Scientist: The target is the helicase C-terminal domain of TGBp1, the movement and silencing protein of Foxtail mosaic virus: NRTHRLGQLTVDALRRVGFDITFAGTQTEDYGFQEGHLYTSQFYGQVISLDTQAHKIAVRHGLAPLSALETRGLEFDETTVITTKTSLEEVKDRHMVYVALTRHRRTCHLYTAHFAPSA

The starting nanobody, numbered sequentially like the target, is: QVQLVESGGGLVQAGGSLRLSCAASGFTLSENNVAWFRRAPGKEREFVAAIYRIRNGTFYTDSVKGRFTISRDHAKNTVSLQMNSLRPEDTAVYYCATRDRYTYEDYWGQGTRVTVSA

Predicted complex (target, then binder):
């Protein structure tokens, strides 16, 4: 049985990528993160870029991406966070990573340029 | 049942050319982003080239820009990778991959081997 709380699934995923944080909010639904590879995955909802090259990719898709800084104080039902780095650990501005990964009410799609290790 | 099948690999001398093809059955490639990846012995898979659903936008890893060209043929339901000016460092098994935009399922071919001799 799956219980959905905004922040619960998101907190668990953020801890797996190295954030030591606790969310205090309660929301109606939080589906957490859907991972994918930048170059094979479709973009959904509001696209949020973590680097200039990723931003250009979204523009070339005909989309209106926002940088992580531009999303401060905003929320969206669904987001797609993108980077051309091979892992999130390579994105040095950790505050901007946190901001980008916490803008969704439902699902955040998270795409890097490296296939997530599956073994 | 979805299948992706790569073809066109082989042995070629440095400076030569090969054309890889990725054919799909049970899946429409033009409805989705399609990418080529490669795996050299002892290494992880790395991105090579992609062609996006929207406007057939193309992207390449830096080491292949100007030498490789990705394209698609909607009528044949294929995606191709034209590889020119091949180098020994291009030696790898090449895979095509795509992701169903509705189900989020990833599909991979079994790969085609490319060997570039000095």
């Amino acid at each position: 049985n799956r219980t959905h709380r905004l922040g619960q699934l998101t907190v668990d995923a953020l801890r797996r990528v190295g954030f030591d944080i606790t969310f205090a909010g309660t929301q109606t639904e939080d589906y957490g993160f859907q991972e994918g590879h930048l170059y094979t995955s479709q973009f959904y909802g509001q696209v949020i870029s973590l680097d200039t090259q990723a931003h250009k990719i979204a523009v070339r898709h005909g989309l209106a991406p926002l940088s992580a800084l531009e999303t401060r104080g905003l929320e969206f039902d669904e987001t797609t966070v993108i980077t051309t780095k091979t892992s999130l650990e390579e994105v040095k501005d950790r505050h901007m990573v946190y901001v980008a990964l916490t803008r969704h009410r439902r699902t955040c799609h998270l795409y890097t340029a490296h296939f997530a290790p599956s073994a | 049942q979805v299948q992706l099948v790569e073809s066109g690999g082989g042995l070629v001398q440095a400076g030569g050319s090969l054309r890889l093809s990725c054919a799909a059955s049970g899946f429409t490639l033009s409805e989705n982003n399609v990418a080529w990846f490669r795996r050299a012995p002892g290494k992880e898979r790395e991105f090579v080239a992609a062609i996006y659903r929207i406007r057939n936008g193309t992207f390449y890893t830096d080491s292949v820009k100007g030498r490789f060209t990705i394209s698609r043929d909607h009528a044949k339901n294929t995606v191709s990778l034209q590889m020119n000016s091949l180098r020994p460092e291009d030696t790898a098994v090449y895979y095509c991959a795509t992701r169903d935009r509705y189900t989020y399922e990833d599909y991979w071919g079994q790969g085609t081997r490319v060997t570039v001799s000095a």

Colleague: All structures and binding changes here are computed, not measured, and reflect how a prediction rates each variant's interface.

Scientist: What happens with Asn32Gln in the nanobody's CDR1 plus Tyr104His in CDR3?

Colleague: Predicted binding is reduced. Asn32 only grazes target Gln42, whereas Tyr104 lies against target Gln34, Tyr44 and His109. The smaller histidine may cover that patch poorly, but the variant has no reliable pose, and either substitution could be responsible.

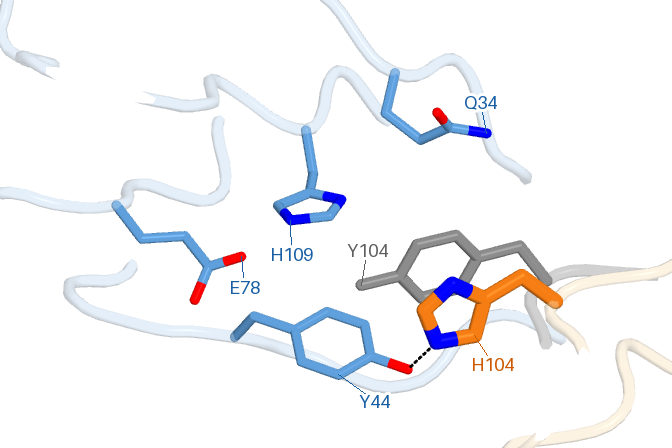
Tyr104His near target Gln34, Tyr44 and His109, with the old side chain gray, the new one orange and target residues blue. Dashes in these pictures mark polar contacts in a single prediction; the description keeps to bonds found in a majority of the models.

Scientist: And Tyr104Gly alone?

Colleague: It ranks far worse than the start. No convincing complex emerges, plausibly because glycine removes the whole side chain that spans those three target residues.

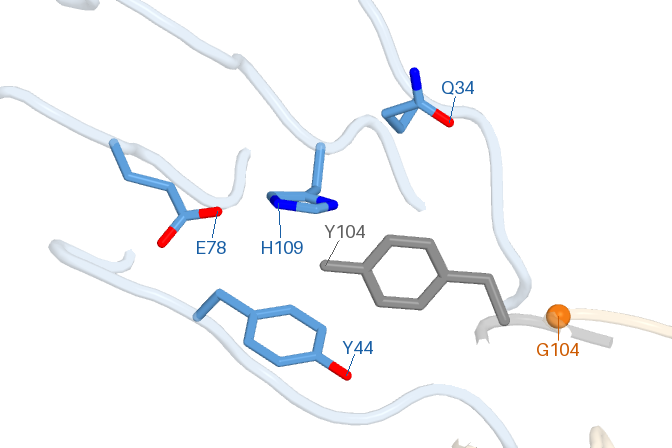
Tyr104Gly beside target Gln34, Tyr44 and His109.

Scientist: What about Asn33Glu in CDR1?

Colleague: The modelled interaction gets much weaker. Asn33 rests on target Thr40 and hydrogen-bonds to the backbone of Ser41. Glutamate's placement is uncertain, but it is longer, charged and lacks the amide's hydrogen-bond donor, which may spoil a close fit.

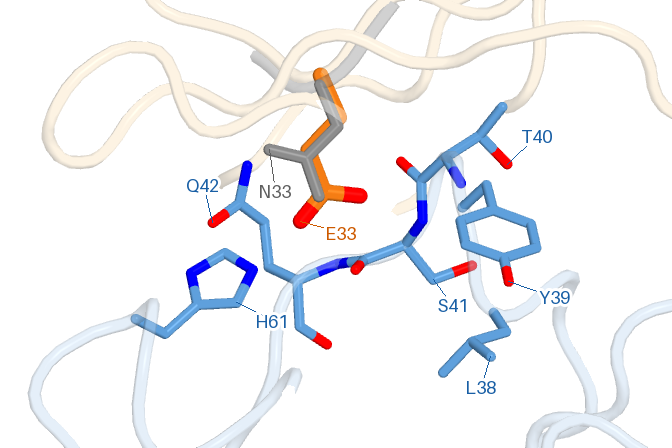
Asn33Glu, overlaid on the earlier pose, near target Thr40 and Ser41.

Scientist: How does Asp106Val in CDR3 fare?

Colleague: Predicted binding drops sharply, leaving no dependable pose. Asp106 only brushes target Thr40, so its contacts don't explain the loss.

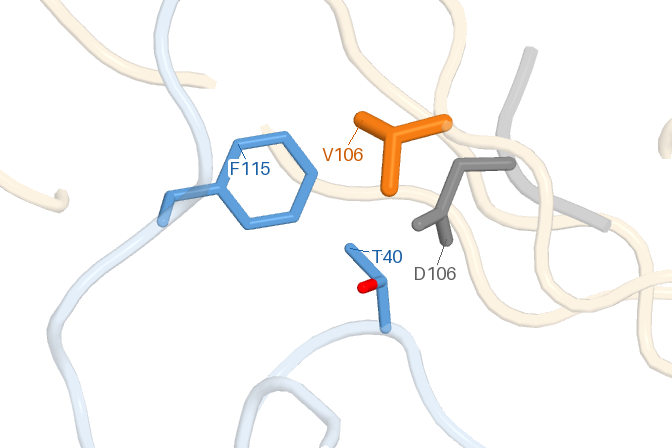
Asp106Val with target Thr40 and Phe115.

Scientist: The next step pairs Arg53Phe in CDR2 with Arg99Glu in CDR3. What follows?

Colleague: It ranks far worse. Arg53 hardly meets target Gln42, but Arg99 touches target Thr40 and Ser41 and hydrogen-bonds to Ser41 and the Glu35 backbone. Reversing its charge near an acidic residue is a likely culprit, though the pose is unresolved and neither substitution is isolated.

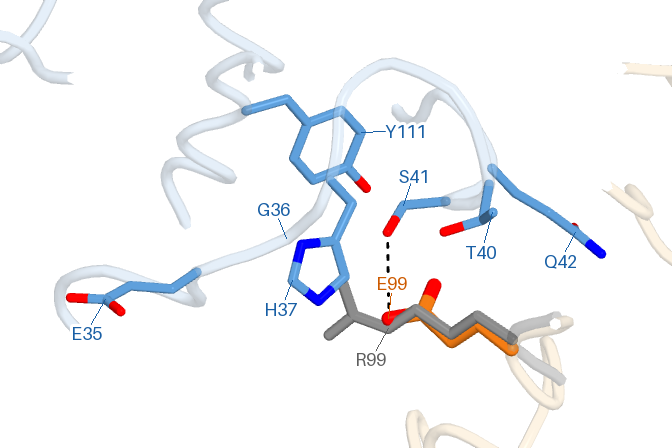
Arg99Glu among target Glu35, Thr40 and Ser41.

Scientist: And Phe59Ser in CDR2?

Colleague: Predicted binding is greatly reduced. Phe59 nestles against target Tyr39, Ile57 and Arg60. The variant cannot be placed reliably, but a small polar serine probably cannot replace that broad nonpolar surface.

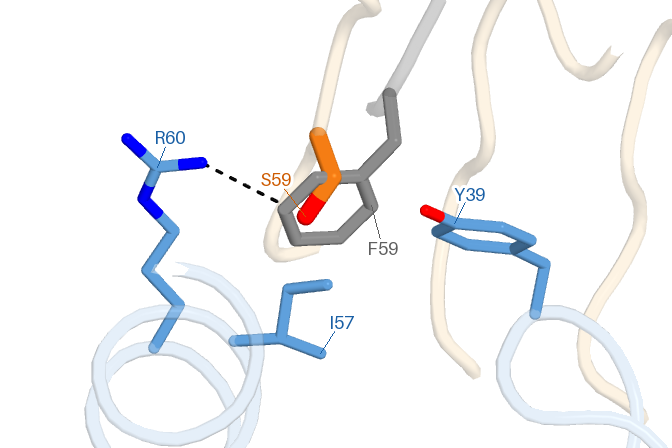
Phe59Ser beside target Tyr39, Ile57 and Arg60.

Scientist: What does Tyr104Arg do?

Colleague: It makes the modelled interaction much weaker, with no trustworthy pose. Size alone seems insufficient: a flexible, charged chain may match target Gln34, Tyr44 and His109 less well than tyrosine's flat ring.

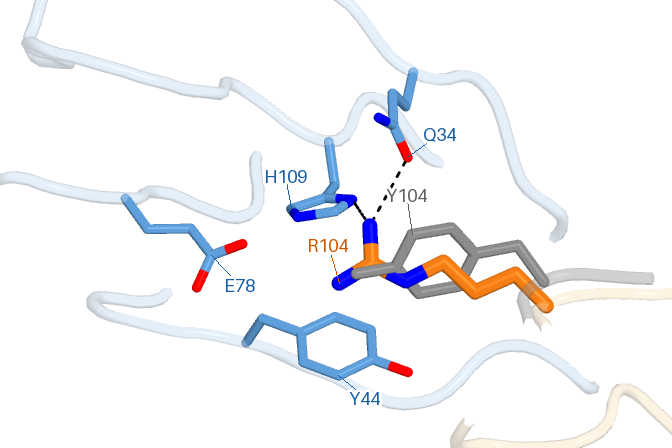
Tyr104Arg near target Gln34, Tyr44 and His109.

Scientist: And Asp106Trp?

Colleague: This ranks far worse, so the start remains the best design so far. The pose is uncertain, and the faint original contact with target Thr40 explains little. Since small and large hydrophobic replacements both fare badly, aspartate may support the shape of CDR3.

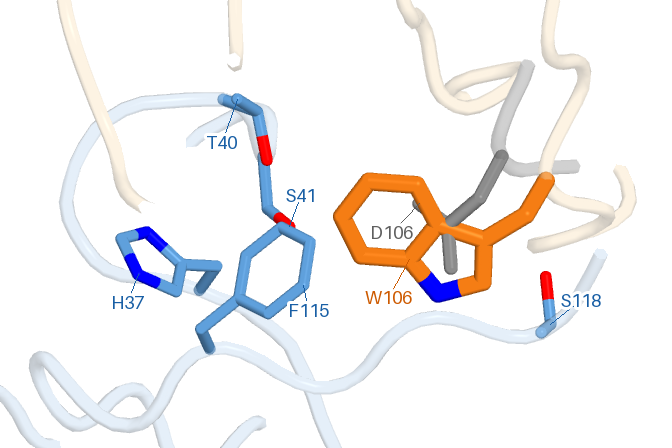
Asp106Trp with target His37, Thr40 and Phe115.

Scientist: What comes of Tyr52Phe in CDR2?

Colleague: Predicted binding is improved, and the substitution is kept. The ring still meets target Tyr39, Ile57 and His61, although the hydrogen bond to the Leu38 backbone disappears. Perhaps that bond does not repay the cost of taking the hydroxyl out of water.

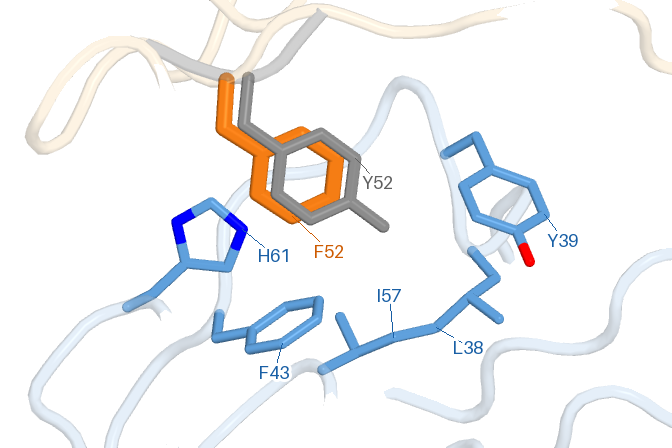
Tyr52Phe among target Leu38, Tyr39, Ile57 and His61.

Scientist: On that design, what about Asn33Gly?

Colleague: The modelled interaction gets far weaker, and no clear pose results. Glycine has no side chain to offer target Thr40 or the Ser41 backbone, and may also loosen the loop.

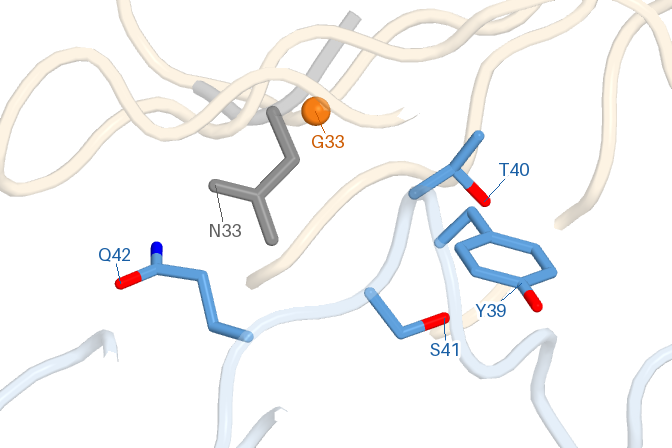
Asn33Gly beside target Thr40 and Ser41.

Scientist: And Ile54Arg in CDR2?

Colleague: It ranks better and joins Phe52 in the best design so far. Ile54 only skims target His61, whereas arginine hydrogen-bonds to its backbone and lies along His61 and Leu63. That reach and polar tip probably account for the gain. Elsewhere, binder Phe52 trades target Tyr39 for Arg60, while binder Ala50 and Tyr104 lose touch with target Tyr39 and His109, respectively.

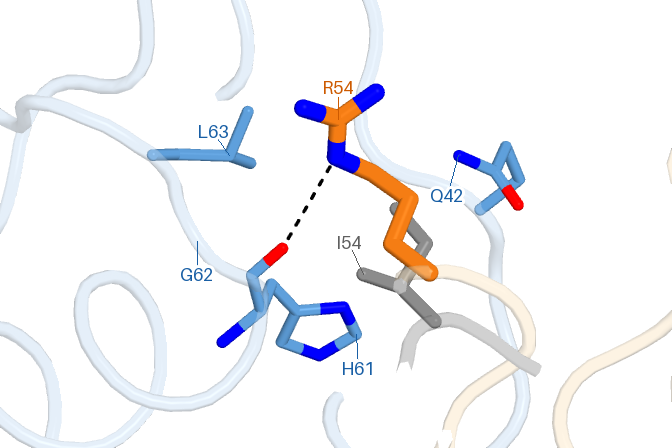
Ile54Arg near target His61, Gly62 and Leu63.

Scientist: How about Arg53Trp next door?

Colleague: Predicted binding is essentially unchanged, so Arg53 stays. By now it hydrogen-bonds to target Gln42, which tryptophan scarcely contacts. Other shifts may compensate: the backbone of binder Glu31 bonds to Gln42, and binder Ala50 and Phe52 regain target Tyr39, though Phe52 leaves target Arg60.

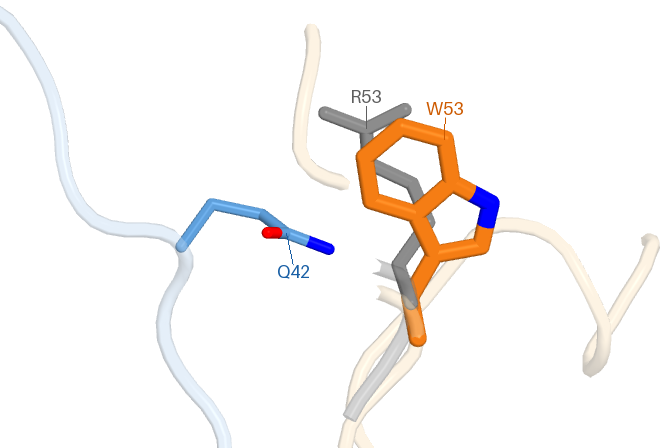
Arg53Trp beside target Gln42.

Scientist: What does Asn33Tyr give?

Colleague: A much weaker modelled interaction, without a credible pose. The ring may be too bulky beside target Thr40 and Ser41. Together with glutamate and glycine, it suggests this spot needs asparagine's size and hydrogen bonding.

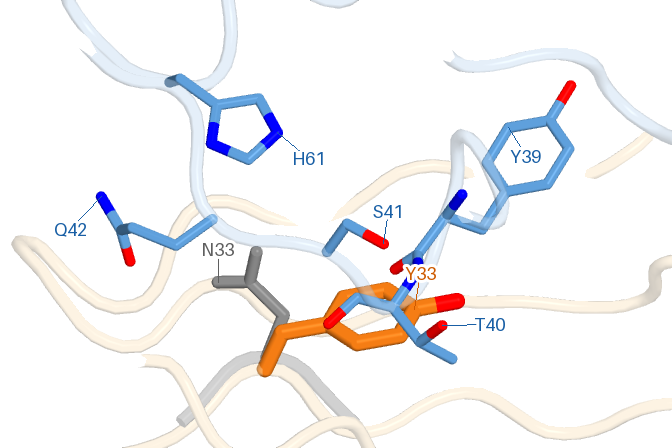
Asn33Tyr, overlaid on the earlier pose, near target Thr40 and Ser41.

Scientist: And Phe52His?

Colleague: It ranks far below the best design so far. Phe52 sits against target Ile57, Arg60 and His61. Histidine's position is unresolved, but burying a polar ring there without suitable hydrogen-bond partners could be costly.

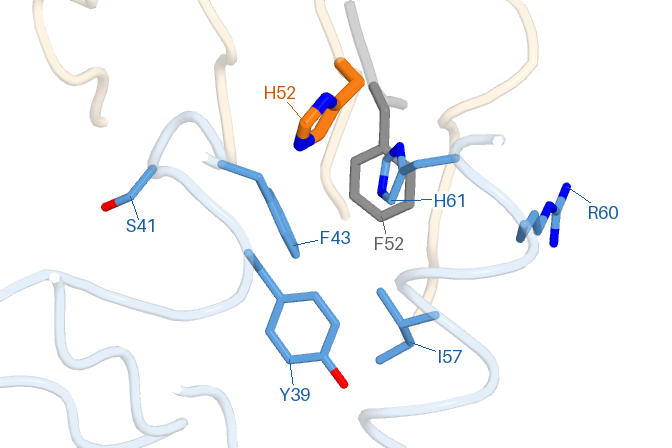
Phe52His among target Ile57, Arg60 and His61.

Scientist: The next step combines Phe52Ser and Gly57Ala, both in CDR2. How does it fare?

Colleague: The modelled interaction gets stronger, and both are carried forward with Arg54. Ser52 keeps only target His61, while Ala57 presses on target Arg60, which glycine hardly reaches. Binder Ala50, Phe59 and Trp108 gain contacts with target Tyr39, His61 and Phe115, respectively, though binder Arg99 loses its packing against target Thr40 and its hydrogen bond to Ser41. Serine may avoid the cost of a buried polar ring and let the loop settle, while alanine adds a methyl contact, but neither can be credited separately.

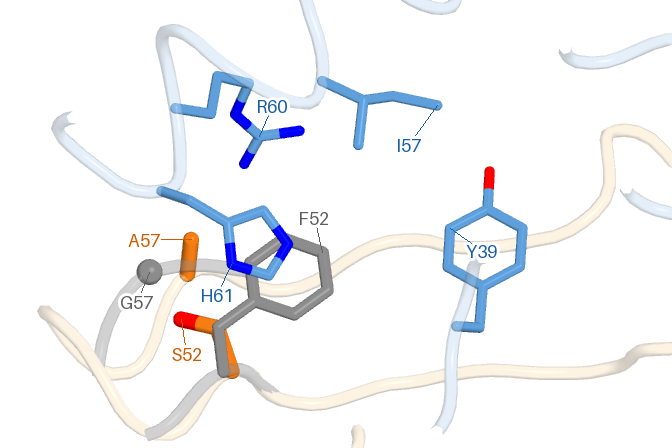
Phe52Ser and Gly57Ala with target Tyr39, Ile57, Arg60 and His61.

Scientist: What about Ser52Phe together with Tyr104Asn?

Colleague: Predicted binding is reduced. Phe52 contacts target Tyr39 and Ile57 as well as His61, but binder Phe59 loses Tyr39 and His61, and binder Arg54 loses a hydrogen bond to the target's Gly62 backbone. Asn104 retains only a glancing contact with target Tyr44. Losing tyrosine's coverage is a plausible cause, although the CDR2 rearrangement could contribute.

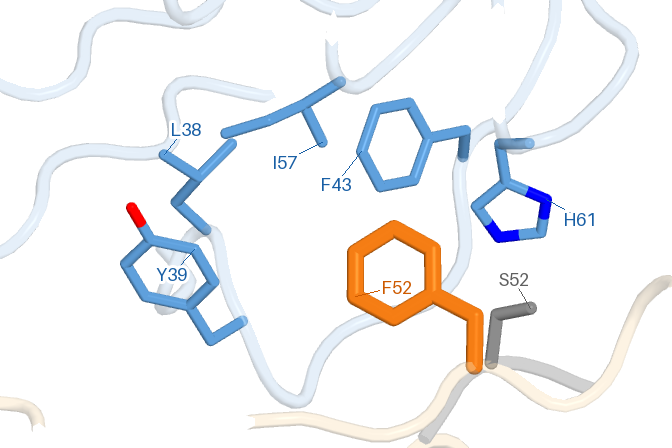
Ser52Phe near target Tyr39, Ile57 and His61.

Scientist: And Arg99Lys with Tyr104Phe?

Colleague: The pair ranks worse and is dropped. Lys99 preserves the hydrogen bonds to the target's Glu35 and Thr40 backbones and adds packing on Thr40. Phe104 meets the same three target residues as tyrosine, and binder Ala35 gains target Tyr39. The contacts don't explain the decline, though arginine's guanidinium or tyrosine's hydroxyl may matter.

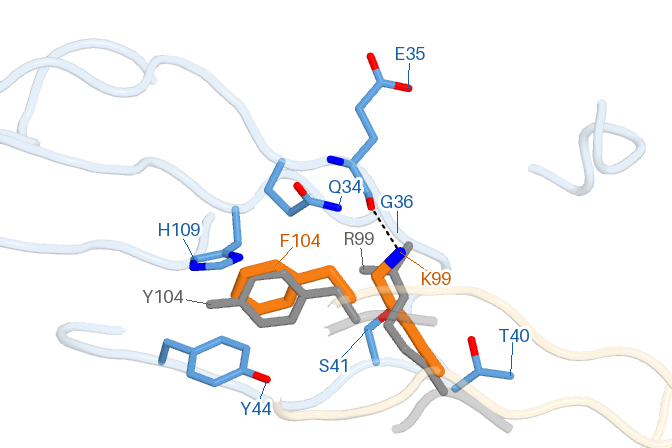
Arg99Lys and Tyr104Phe with target Gln34, Glu35, Thr40, Tyr44 and His109.

Scientist: Which design is best overall?

Colleague: The one carrying Tyr52Ser, Ile54Arg and Gly57Ala, which ranks far better than the start and has a confidently predicted interface: QVQLVESGGGLVQAGGSLRLSCAASGFTLSENNVAWFRRAPGKEREFVAAISRRRNATFYTDSVKGRFTISRDHAKNTVSLQMNSLRPEDTAVYYCATRDRYTYEDYWGQGTRVTVSA

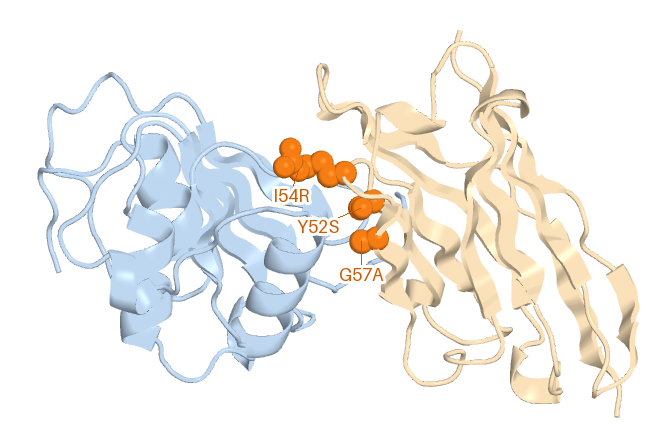
The final complex, with the target pale blue, the binder pale orange, and the Tyr52Ser, Ile54Arg and Gly57Ala side chains as orange spheres.

Scientist: So what does this target want from a binder?

Colleague: The predictions favor aromatic packing around a polar center. Binder Phe59 covers target Tyr39, Ile57, Arg60 and His61, and binder Tyr104 covers target Gln34, Tyr44 and His109. Binder Asn33 and Arg99 supply hydrogen bonds to the target backbone at Glu35, Thr40 and Ser41. Framework Phe37, Phe47 and Trp108 add packing around target Tyr39 and Phe115, though no step tests them.

The predicted gains come from CDR2, facing target Arg60 to Gly62: a long hydrogen-bond donor at binder position 54, and serine at 52 paired with alanine at 57. Position 53 tolerates tryptophan without benefit. The predictions disfavor histidine at 52, serine at 59, and the replacements tried for Asn33, Tyr104 and even the lightly contacting Asp106. They also favor keeping Arg99, though that evidence comes only from paired substitutions.